Interviewer: The target is small ribosomal subunit protein uS17c: MYKKYTIGTVISNKMNKTITVAVKNKAQHLRYKKIITKTNKYYAHDEHNQCYIGDIVKIRPYRPLSKKKRWILIERIIEK

The starting nanobody, numbered sequentially along its chain: QVQLVESGGSLVQPGGSLRLSCAASGRTDDIYAMGWFRQAPGKEREFVAAITLAFDITNYADSAKGRFTLSRDNTKNTVYLQMNSLKPDDTAVYYCAALNLIYSGGSHDYIIYWGQGTQVTVSS

Structure prediction before any mutation:
């Protein structure tokens, strides 16, 4: 399976070279037959500490850098 | 599929204030973020302020901090830019932008919609 991009919002940058990215995903609930929205959090590598809270970012899966850090920053979509 | 209508641009004296509005219409249910950019004559378009509607997080460019305030109404389809202590350097066409996420093949992408712009002129 080839790698896929995920877009979300930076909600924390407190850890060195690590951002927490909140991602809203839509899913159809089998019993209710309607679309629901879920928020997932991912830890991504930010090599140069360039992200700030509120940044909209594109991330992709990456080799495990720690137990939870399995993503890497590809792009800051709204450049300041 | 998303239409943005800016209003509020005007001629003002240095130190004055203006409030810009941007109303979104069309397919607005998936708007992820809305914000403002500006372009002065002979310069590249630059970021001013944005809000991520999904998380209610607001960001400002350094040039806007302390002078400009971004807000929205309860419908989440209209954003406002309150601009105080205006300077001649703030003269520009101000553009509203909306960012929508696109879900394709298990991957995320995005599209940005732009308004036509509203002129702000700060002159003594």
């Amino acid at each position: 399976m080839y790698k896929k991009y995920t877009i979300g919002t930076v909600i924390s940058n407190k850890m060195n070279k690590t951002i927490t990215v909140a991602v809203k995903n839509k899913a159809q609930h089998l019993r209710y037959k309607k679309i629901i929205t879920k928020t997932n959090k991912y830890y991504a590598h930010d090599e140069h500490n360039q992200c700030y809270i509120g940044d909209i970012v594109k991330i992709r899966p990456y080799r495990p850098l720690s137990k939870k850090k399995r993503w890497i920053l590809i792009e800051r979509i709204i450049e300041k | 599929q998303v239409q943005l209508v800016e209003s509020g641009g005007s001629l003002v004296q240095p130190g004055g204030s203006l409030r810009l509005s941007c109303a979104a219409s069309g397919r607005t249910d998936d708007i992820y973020a809305m914000g403002w950019f500006r372009q002065a004559p002979g310069k590249e378009r630059e970021f001013v302020a944005a809000i991520t509607l999904a998380f209610d997080i607001t960001n400002y460019a350094d040039s806007a901090k302390g002078r400009f305030t971004l807000s929205r109404d309860n419908t989440k389809n209209t954003v406002y830019l309150q601009m105080n202590s205006l300077k001649p350097d703030d003269t520009a066409v101000y553009y509203c932008a909306a960012l929508n996420l696109i879900y394709s093949g298990g991957s995320h992408d995005y599209i940005i919609y732009w308004g036509q712009g509203t002129q702000v002129t700060v002159s003594s």

All structures and binding outcomes here are predictions from modelled complexes, not measurements.

What does the first trial, T52D, do?

Designer: The binder's T52, in CDR2, lies against target I56. With aspartate, predicted affinity is about the same, so the starting sequence remains the working design. D52 touches and hydrogen-bonds to target T9 instead, apparently an even exchange.

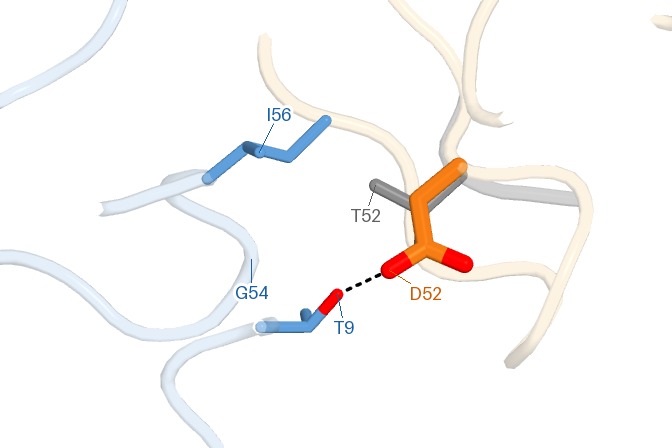
T52D beside target T9, G54 and I56, with the old side chain gray, the new one orange and target residues blue. Throughout, dashed lines are the polar contacts of just the one model drawn; the text follows the consensus of the predictions, so the two can differ.

Interviewer: What about Y32S+A54S?

Designer: In CDR1, Y32 hydrogen-bonds to target T9 and its backbone and leans on I56, while A54 in CDR2 touches target K24. Computed binding goes down, and the pair is dropped. S54 gains a hydrogen bond to K24, but S32 makes no lasting contact. Serine may be too small or polar at 32, though either mutation could be responsible.

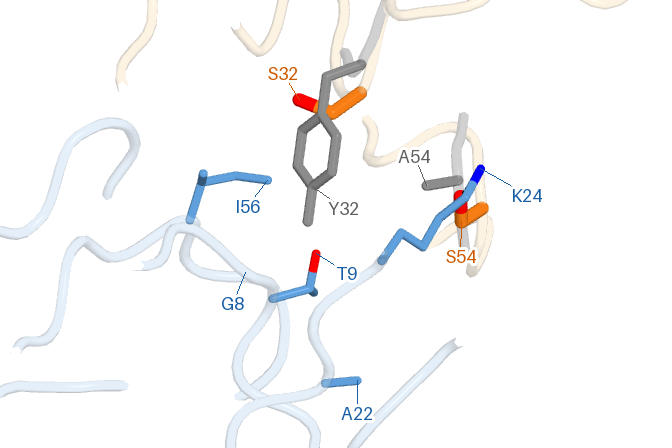
Y32S+A54S with target T9, K24 and I56.

Interviewer: And T52F+Y110W?

Designer: T52 contacts target I56. Y110, in CDR3, rests on target I7 and I77 and hydrogen-bonds to E75. This variant comes out far behind in the prediction and is discarded. It has no reliable modelled placement, so crowding by the two larger side chains is only a guess.

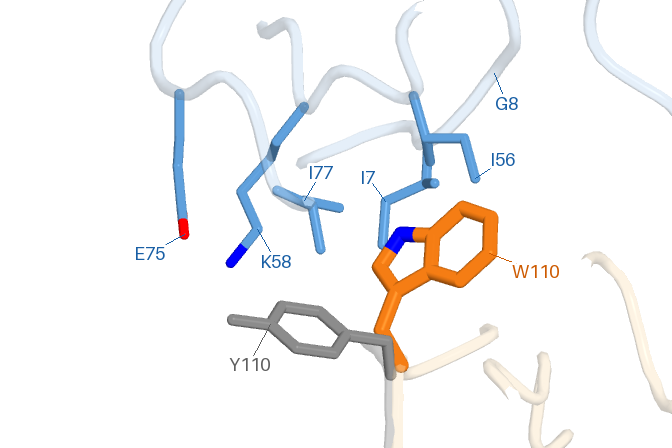
Y110W laid onto the working design's pose, near target I7, K58, E75 and I77.

Interviewer: What happens with S107Y?

Designer: S107 in CDR3 hydrogen-bonds to the backbone of target Y5. Computed binding holds roughly steady, and serine stays. The tyrosine lies against target K4 and Y5, and nearby residues gain contacts, but binder D109 loses its salt bridge to K58 and Y110 its bond to E75. Gains and losses seem to cancel.

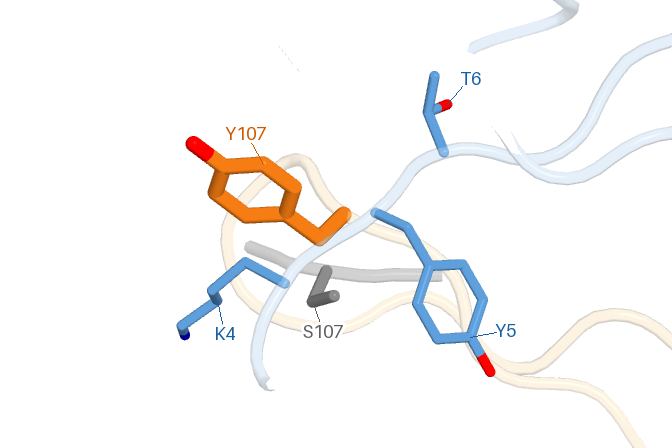
S107Y alongside target K4, Y5 and T6.

Interviewer: How does D30G fare?

Designer: D30 in CDR1 forms a salt bridge with target K26. Predicted affinity hardly moves, and the working design is unchanged. Glycine makes no stable contact, so the bridge probably contributes little, as is common for charge pairs exposed to water.

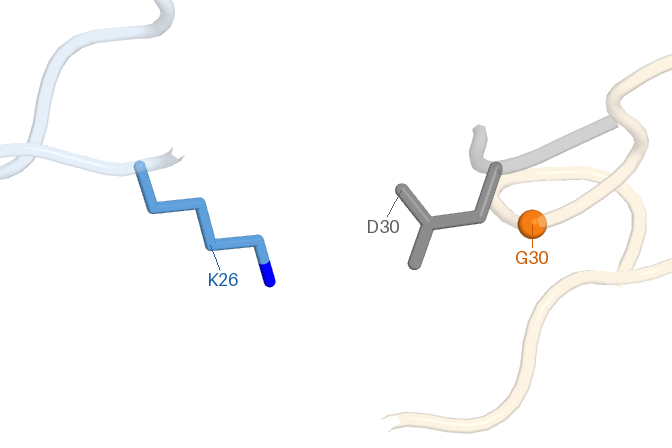
D30G near target K26.

Interviewer: Next is G106Q+Y110W.

Designer: Both are in CDR3, where G106 grazes target K4 and Y110 contacts I7, I77 and E75. The variant is predicted to bind more weakly and is set aside. Q106 meets K4, and W110 covers I7, K58 and I77 without the E75 bond. Binder N59 and S107 lose their bonds to the target backbone, and D109 its salt bridge. Added bulk at either position may shift the loop.

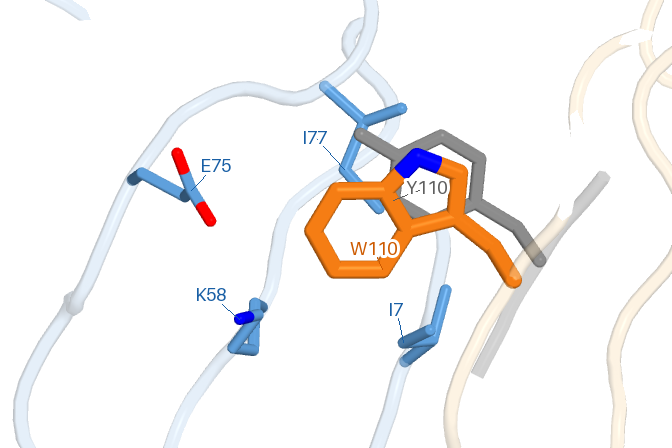
Y110W among target I7, K58, E75 and I77.

Interviewer: What about L99V+Y103F?

Designer: In CDR3, L99 sits against target I78 and Y103 only brushes K24. The prediction comes out about level, so neither is adopted. V99 still reaches I78 and F103 still brushes K24, suggesting that these conservative swaps disturb little.

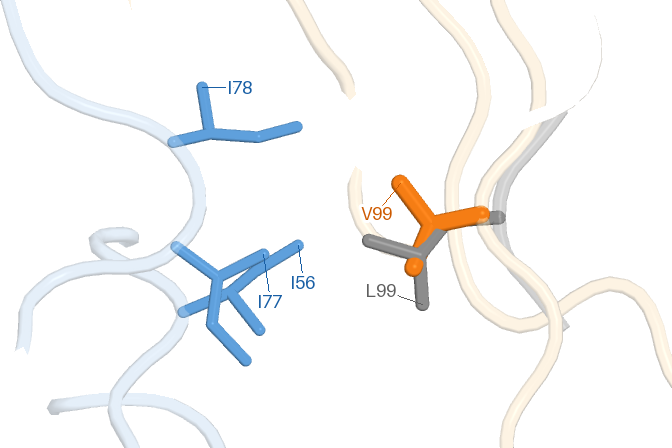
L99V with target I56, I77 and I78.

Interviewer: And A50I+S107W?

Designer: A50 in CDR2 has no consistent target contact, and S107 bonds to the backbone of target Y5. Computed binding goes up, and this becomes the working design. I50 and framework F37 now touch target I78, which L99 leaves. W107 spreads over target K4, Y5, P61 and W71, the last two beyond what tyrosine reached. Burying more nonpolar surface probably outweighs the lost polar links to K58 and E75, but the credit cannot be divided between the mutations.

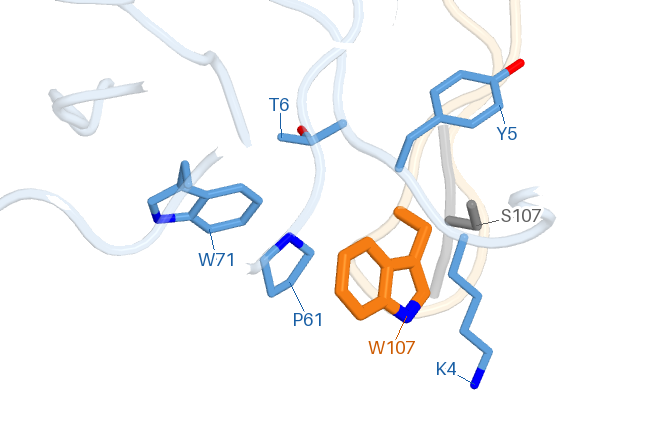
S107W with target K4, Y5, P61 and W71.

Interviewer: From there, what does L99V+H108Q do?

Designer: L99 now just skims target I56 and I77. H108, also in CDR3, pairs backbone to backbone with target Y5, lies on T6 and I7, and hydrogen-bonds to T6, N25 and the backbones of I7 and K24. The modelled interface deteriorates, so both are rejected. V99 has no lasting contact, and Q108 lacks the bonds to N25 and the I7 backbone, which may explain the decline.

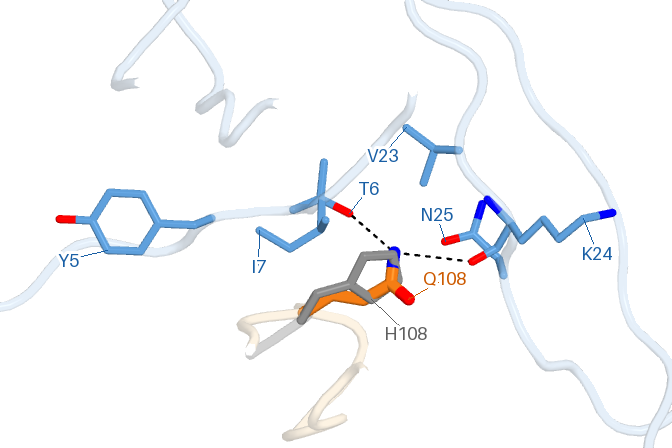
H108Q with target Y5, T6, I7, K24 and N25.

Interviewer: And H108Q alone?

Designer: It replaces the same histidine linking target Y5, T6, I7, K24 and N25. Predicted affinity is lower, so histidine stays. Glutamine reproduces most contacts but misses the I7 backbone bond, and binder Y110 slips off I7. A rigid ring with two nitrogens may hold this network better than a flexible amide.

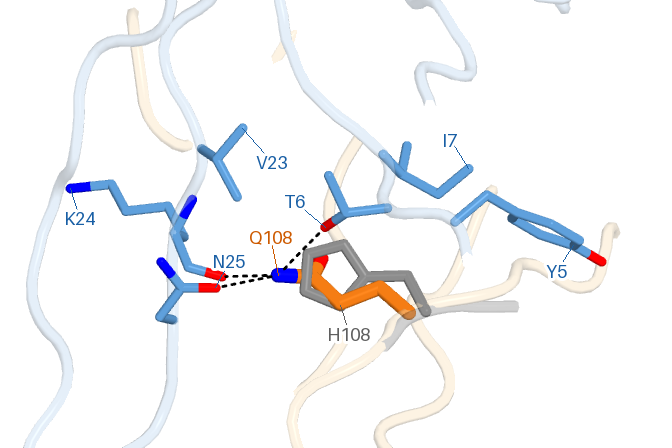
H108Q beside target T6, I7, V23, K24 and N25.

Interviewer: What comes of Y32I?

Designer: Y32 is the CDR1 residue that hydrogen-bonds to target T9 and leans on I56. The variant is predicted to bind more tightly and becomes the working design. I32 only lightly touches target I7, K24 and I56. Binder F55 gains I11, L99 gains I77 and D30 bridges to K26, while CDR2 loses contacts with K24 and I56. The direct contacts don't explain the gain. A compact hydrophobic residue may let the loops settle better, in a way serine might not.

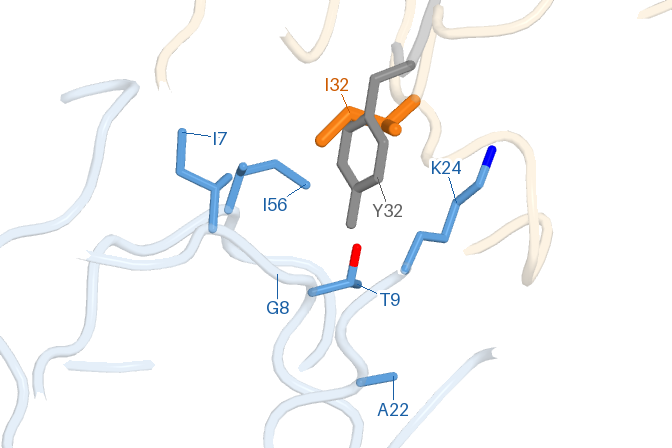
Y32I with target I7, T9, K24 and I56.

Interviewer: How about N59T+Y110P?

Designer: N59 in CDR2 hydrogen-bonds to the backbone of target I53, and Y110 covers I7, K58 and I77. Computed binding goes down sharply, and the pair is dropped. No dependable pose emerges. Proline removes the aromatic ring and constrains the CDR3 backbone, a plausible cause, but N59T may contribute too.

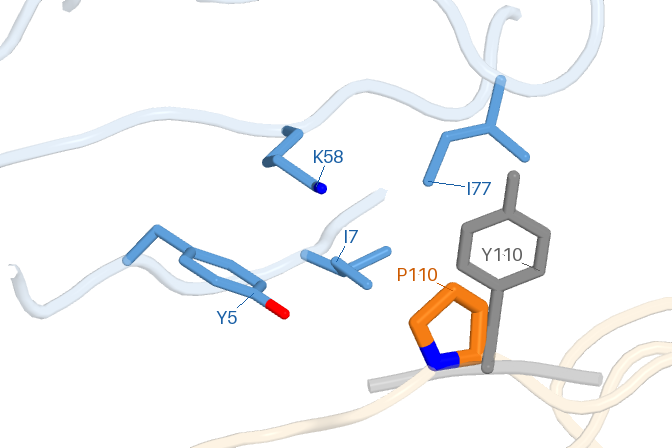
Y110P near target Y5, I7, K58 and I77.

Interviewer: What does W107Y+H108W give?

Designer: W107 covers target K4, Y5, P61 and W71, while H108 bonds to Y5, T6, I7 and K24. Predicted affinity is much lower, so the working design stands. Y107 touches only target K3 and K4, and W108 moves to N25 and K26, losing the backbone pairing with Y5. Tryptophan may not fit the histidine's space, although both changes could disrupt the loop.

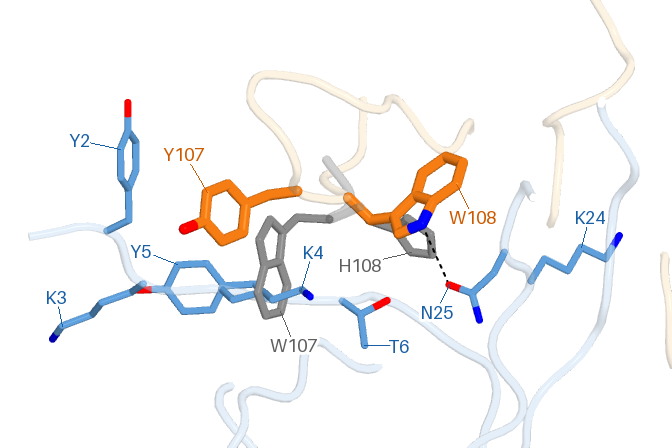
W107Y+H108W with target K3, K4, Y5, T6 and N25.

Interviewer: And H108E?

Designer: H108 lies on target T6 and I7, bonding to T6 and the backbones of Y5, I7 and K24. Glutamate comes out far behind in the prediction and is not kept. It loses the K24 bond and the packing against I7, while binder Y103 leaves N25 and K26 and W107 leaves P61. A negative charge is probably costly in a partly buried site near backbone carbonyls.

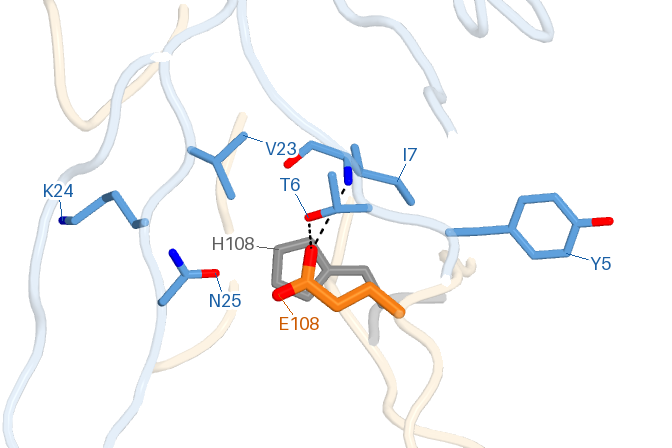
H108E with target Y5, T6, I7 and K24.

Interviewer: What about W107I+H108W?

Designer: These replace the tryptophan over target K4, Y5, P61 and W71 and the histidine bonded to Y5, T6, I7 and K24. The modelled interface deteriorates severely, and the variant is discarded. I107 merely grazes target K3, and W108 touches T6 and N25 with no hydrogen bonds. Losing both the broad aromatic contact and the backbone pairing likely loosens CDR3.

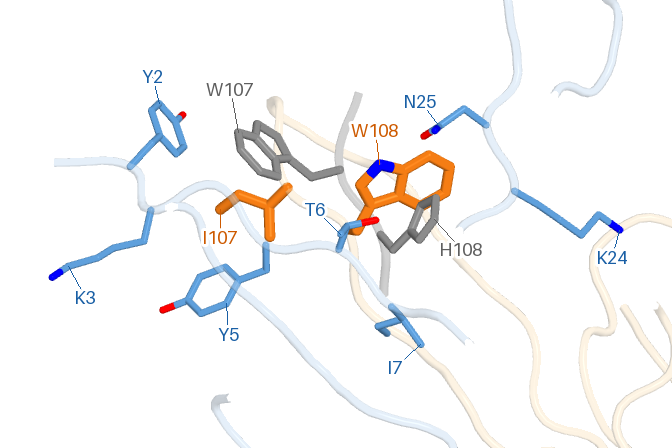
W107I+H108W with target K3, Y5, T6 and N25.

Interviewer: How does H108Q behave now that I32 is present?

Designer: The histidine still ties together target Y5, T6, I7 and K24. The variant is predicted to bind more weakly, so H108 remains. Q108 adds a bond to N25 but loses both contacts with I7. Every replacement tried gives up the backbone bond to I7, to K24 or to both, suggesting that histidine's value lies partly in bridging them.

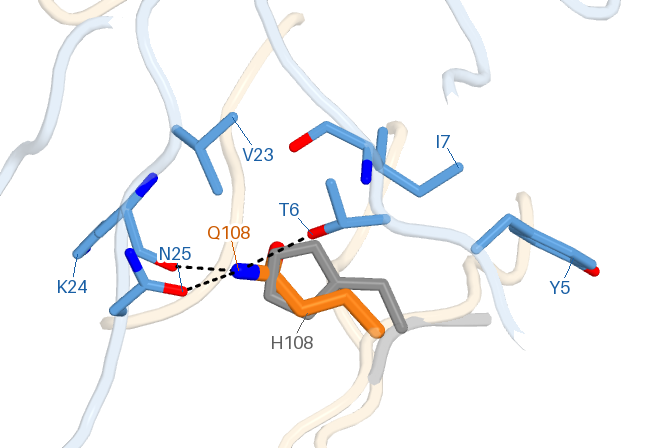
H108Q among target T6, I7, K24 and N25.

Interviewer: Next is L99F+I112E.

Designer: In CDR3, L99 rests on target I77 and I112 is at the fringe of I78. Computed binding goes down, and neither is retained. F99 shifts to I78, which binder I50 also touches and F37 leaves, while E112 makes no persistent contact. The larger ring or the charge near this hydrophobic patch could be responsible.

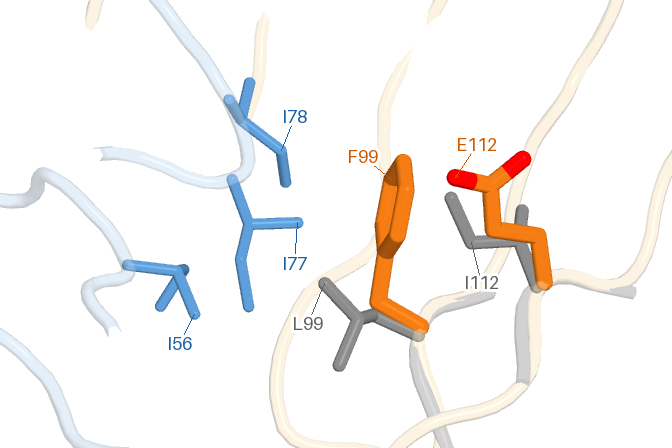
L99F+I112E near target I56, I77 and I78.

Interviewer: And D30K+F55M?

Designer: D30 pairs with target K26, and F55 in CDR2 covers T9, I11 and A22. Predicted affinity is far lower, with no trustworthy pose, and the pair is rejected. Lysine could repel K26, and methionine lacks the flat ring that covered that strand surface. Removing D30's charge was tolerated earlier, but reversing it is a different change, so the cause stays open.

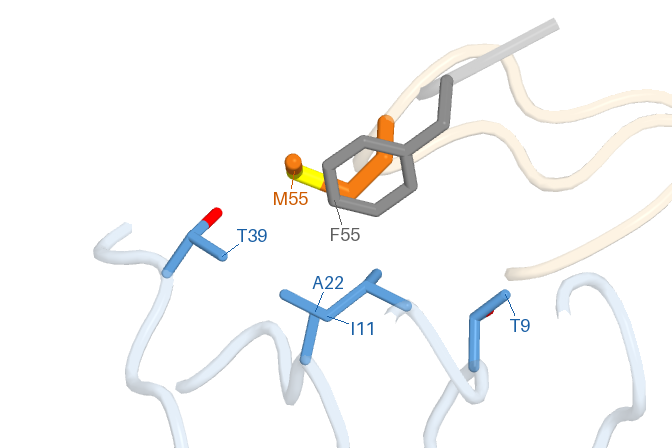
F55M with target T9, I11, A22 and T39.

Interviewer: What does D109E do?

Designer: D109 in CDR3 hydrogen-bonds to target Y5. Computed binding is essentially unchanged, and aspartate stays. Glutamate makes the same bond, so the extra length seems to be accommodated.

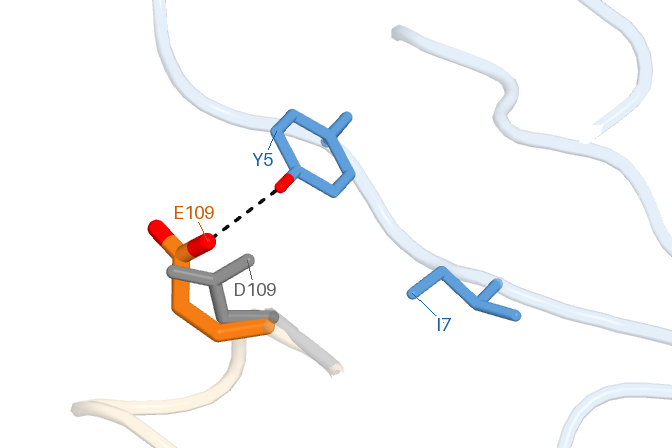
D109E beside target Y5 and I7.

Interviewer: Which design is best overall?

Designer: The one carrying Y32I+A50I+S107W. It comes out far ahead of the start in the prediction, with moderate confidence in the modelled interface.

Its sequence is: QVQLVESGGSLVQPGGSLRLSCAASGRTDDIIAMGWFRQAPGKEREFVAIITLAFDITNYADSAKGRFTLSRDNTKNTVYLQMNSLKPDDTAVYYCAALNLIYSGGWHDYIIYWGQGTQVTVSS

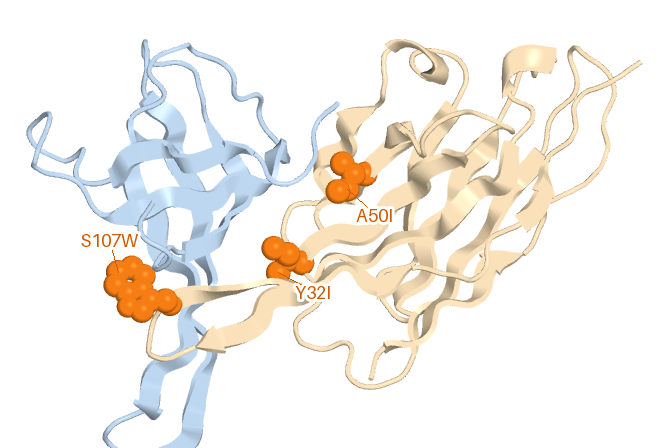
The whole final complex, with the target pale blue, the binder pale orange and side chains that differ from the start as orange spheres.

Interviewer: What does this target want from a binder?

Designer: The predictions favor a CDR3 that lies along target residues K4 to I7. The clearest preference is histidine at binder position 108, pairing with Y5 and bonding to the backbones of I7 and K24. Beside it, they favor tryptophan at 107, reaching P61 and W71. That arrived with isoleucine at 50, whose own contact with I78 comes and goes. At 32, compact, hydrophobic isoleucine is favored over tyrosine despite the lost hydrogen bonds.

The rest of the modelled interface is largely nonpolar. Binder Y110 covers target I7, K58 and I77, F55 covers T9, I11 and A22, and framework F37 and F47 meet I78. Keeping aromatics there looks prudent, though 55 and 110 were only changed in pairs and the framework was untested. There is latitude for glycine at 30, aspartate at 52 and glutamate at 109.

The predictions disfavor glutamine and especially glutamate at 108. On the less direct evidence of paired mutations, they also argue against tryptophan at 108, tryptophan or proline at 110, phenylalanine at 52 and a positive charge facing target K26.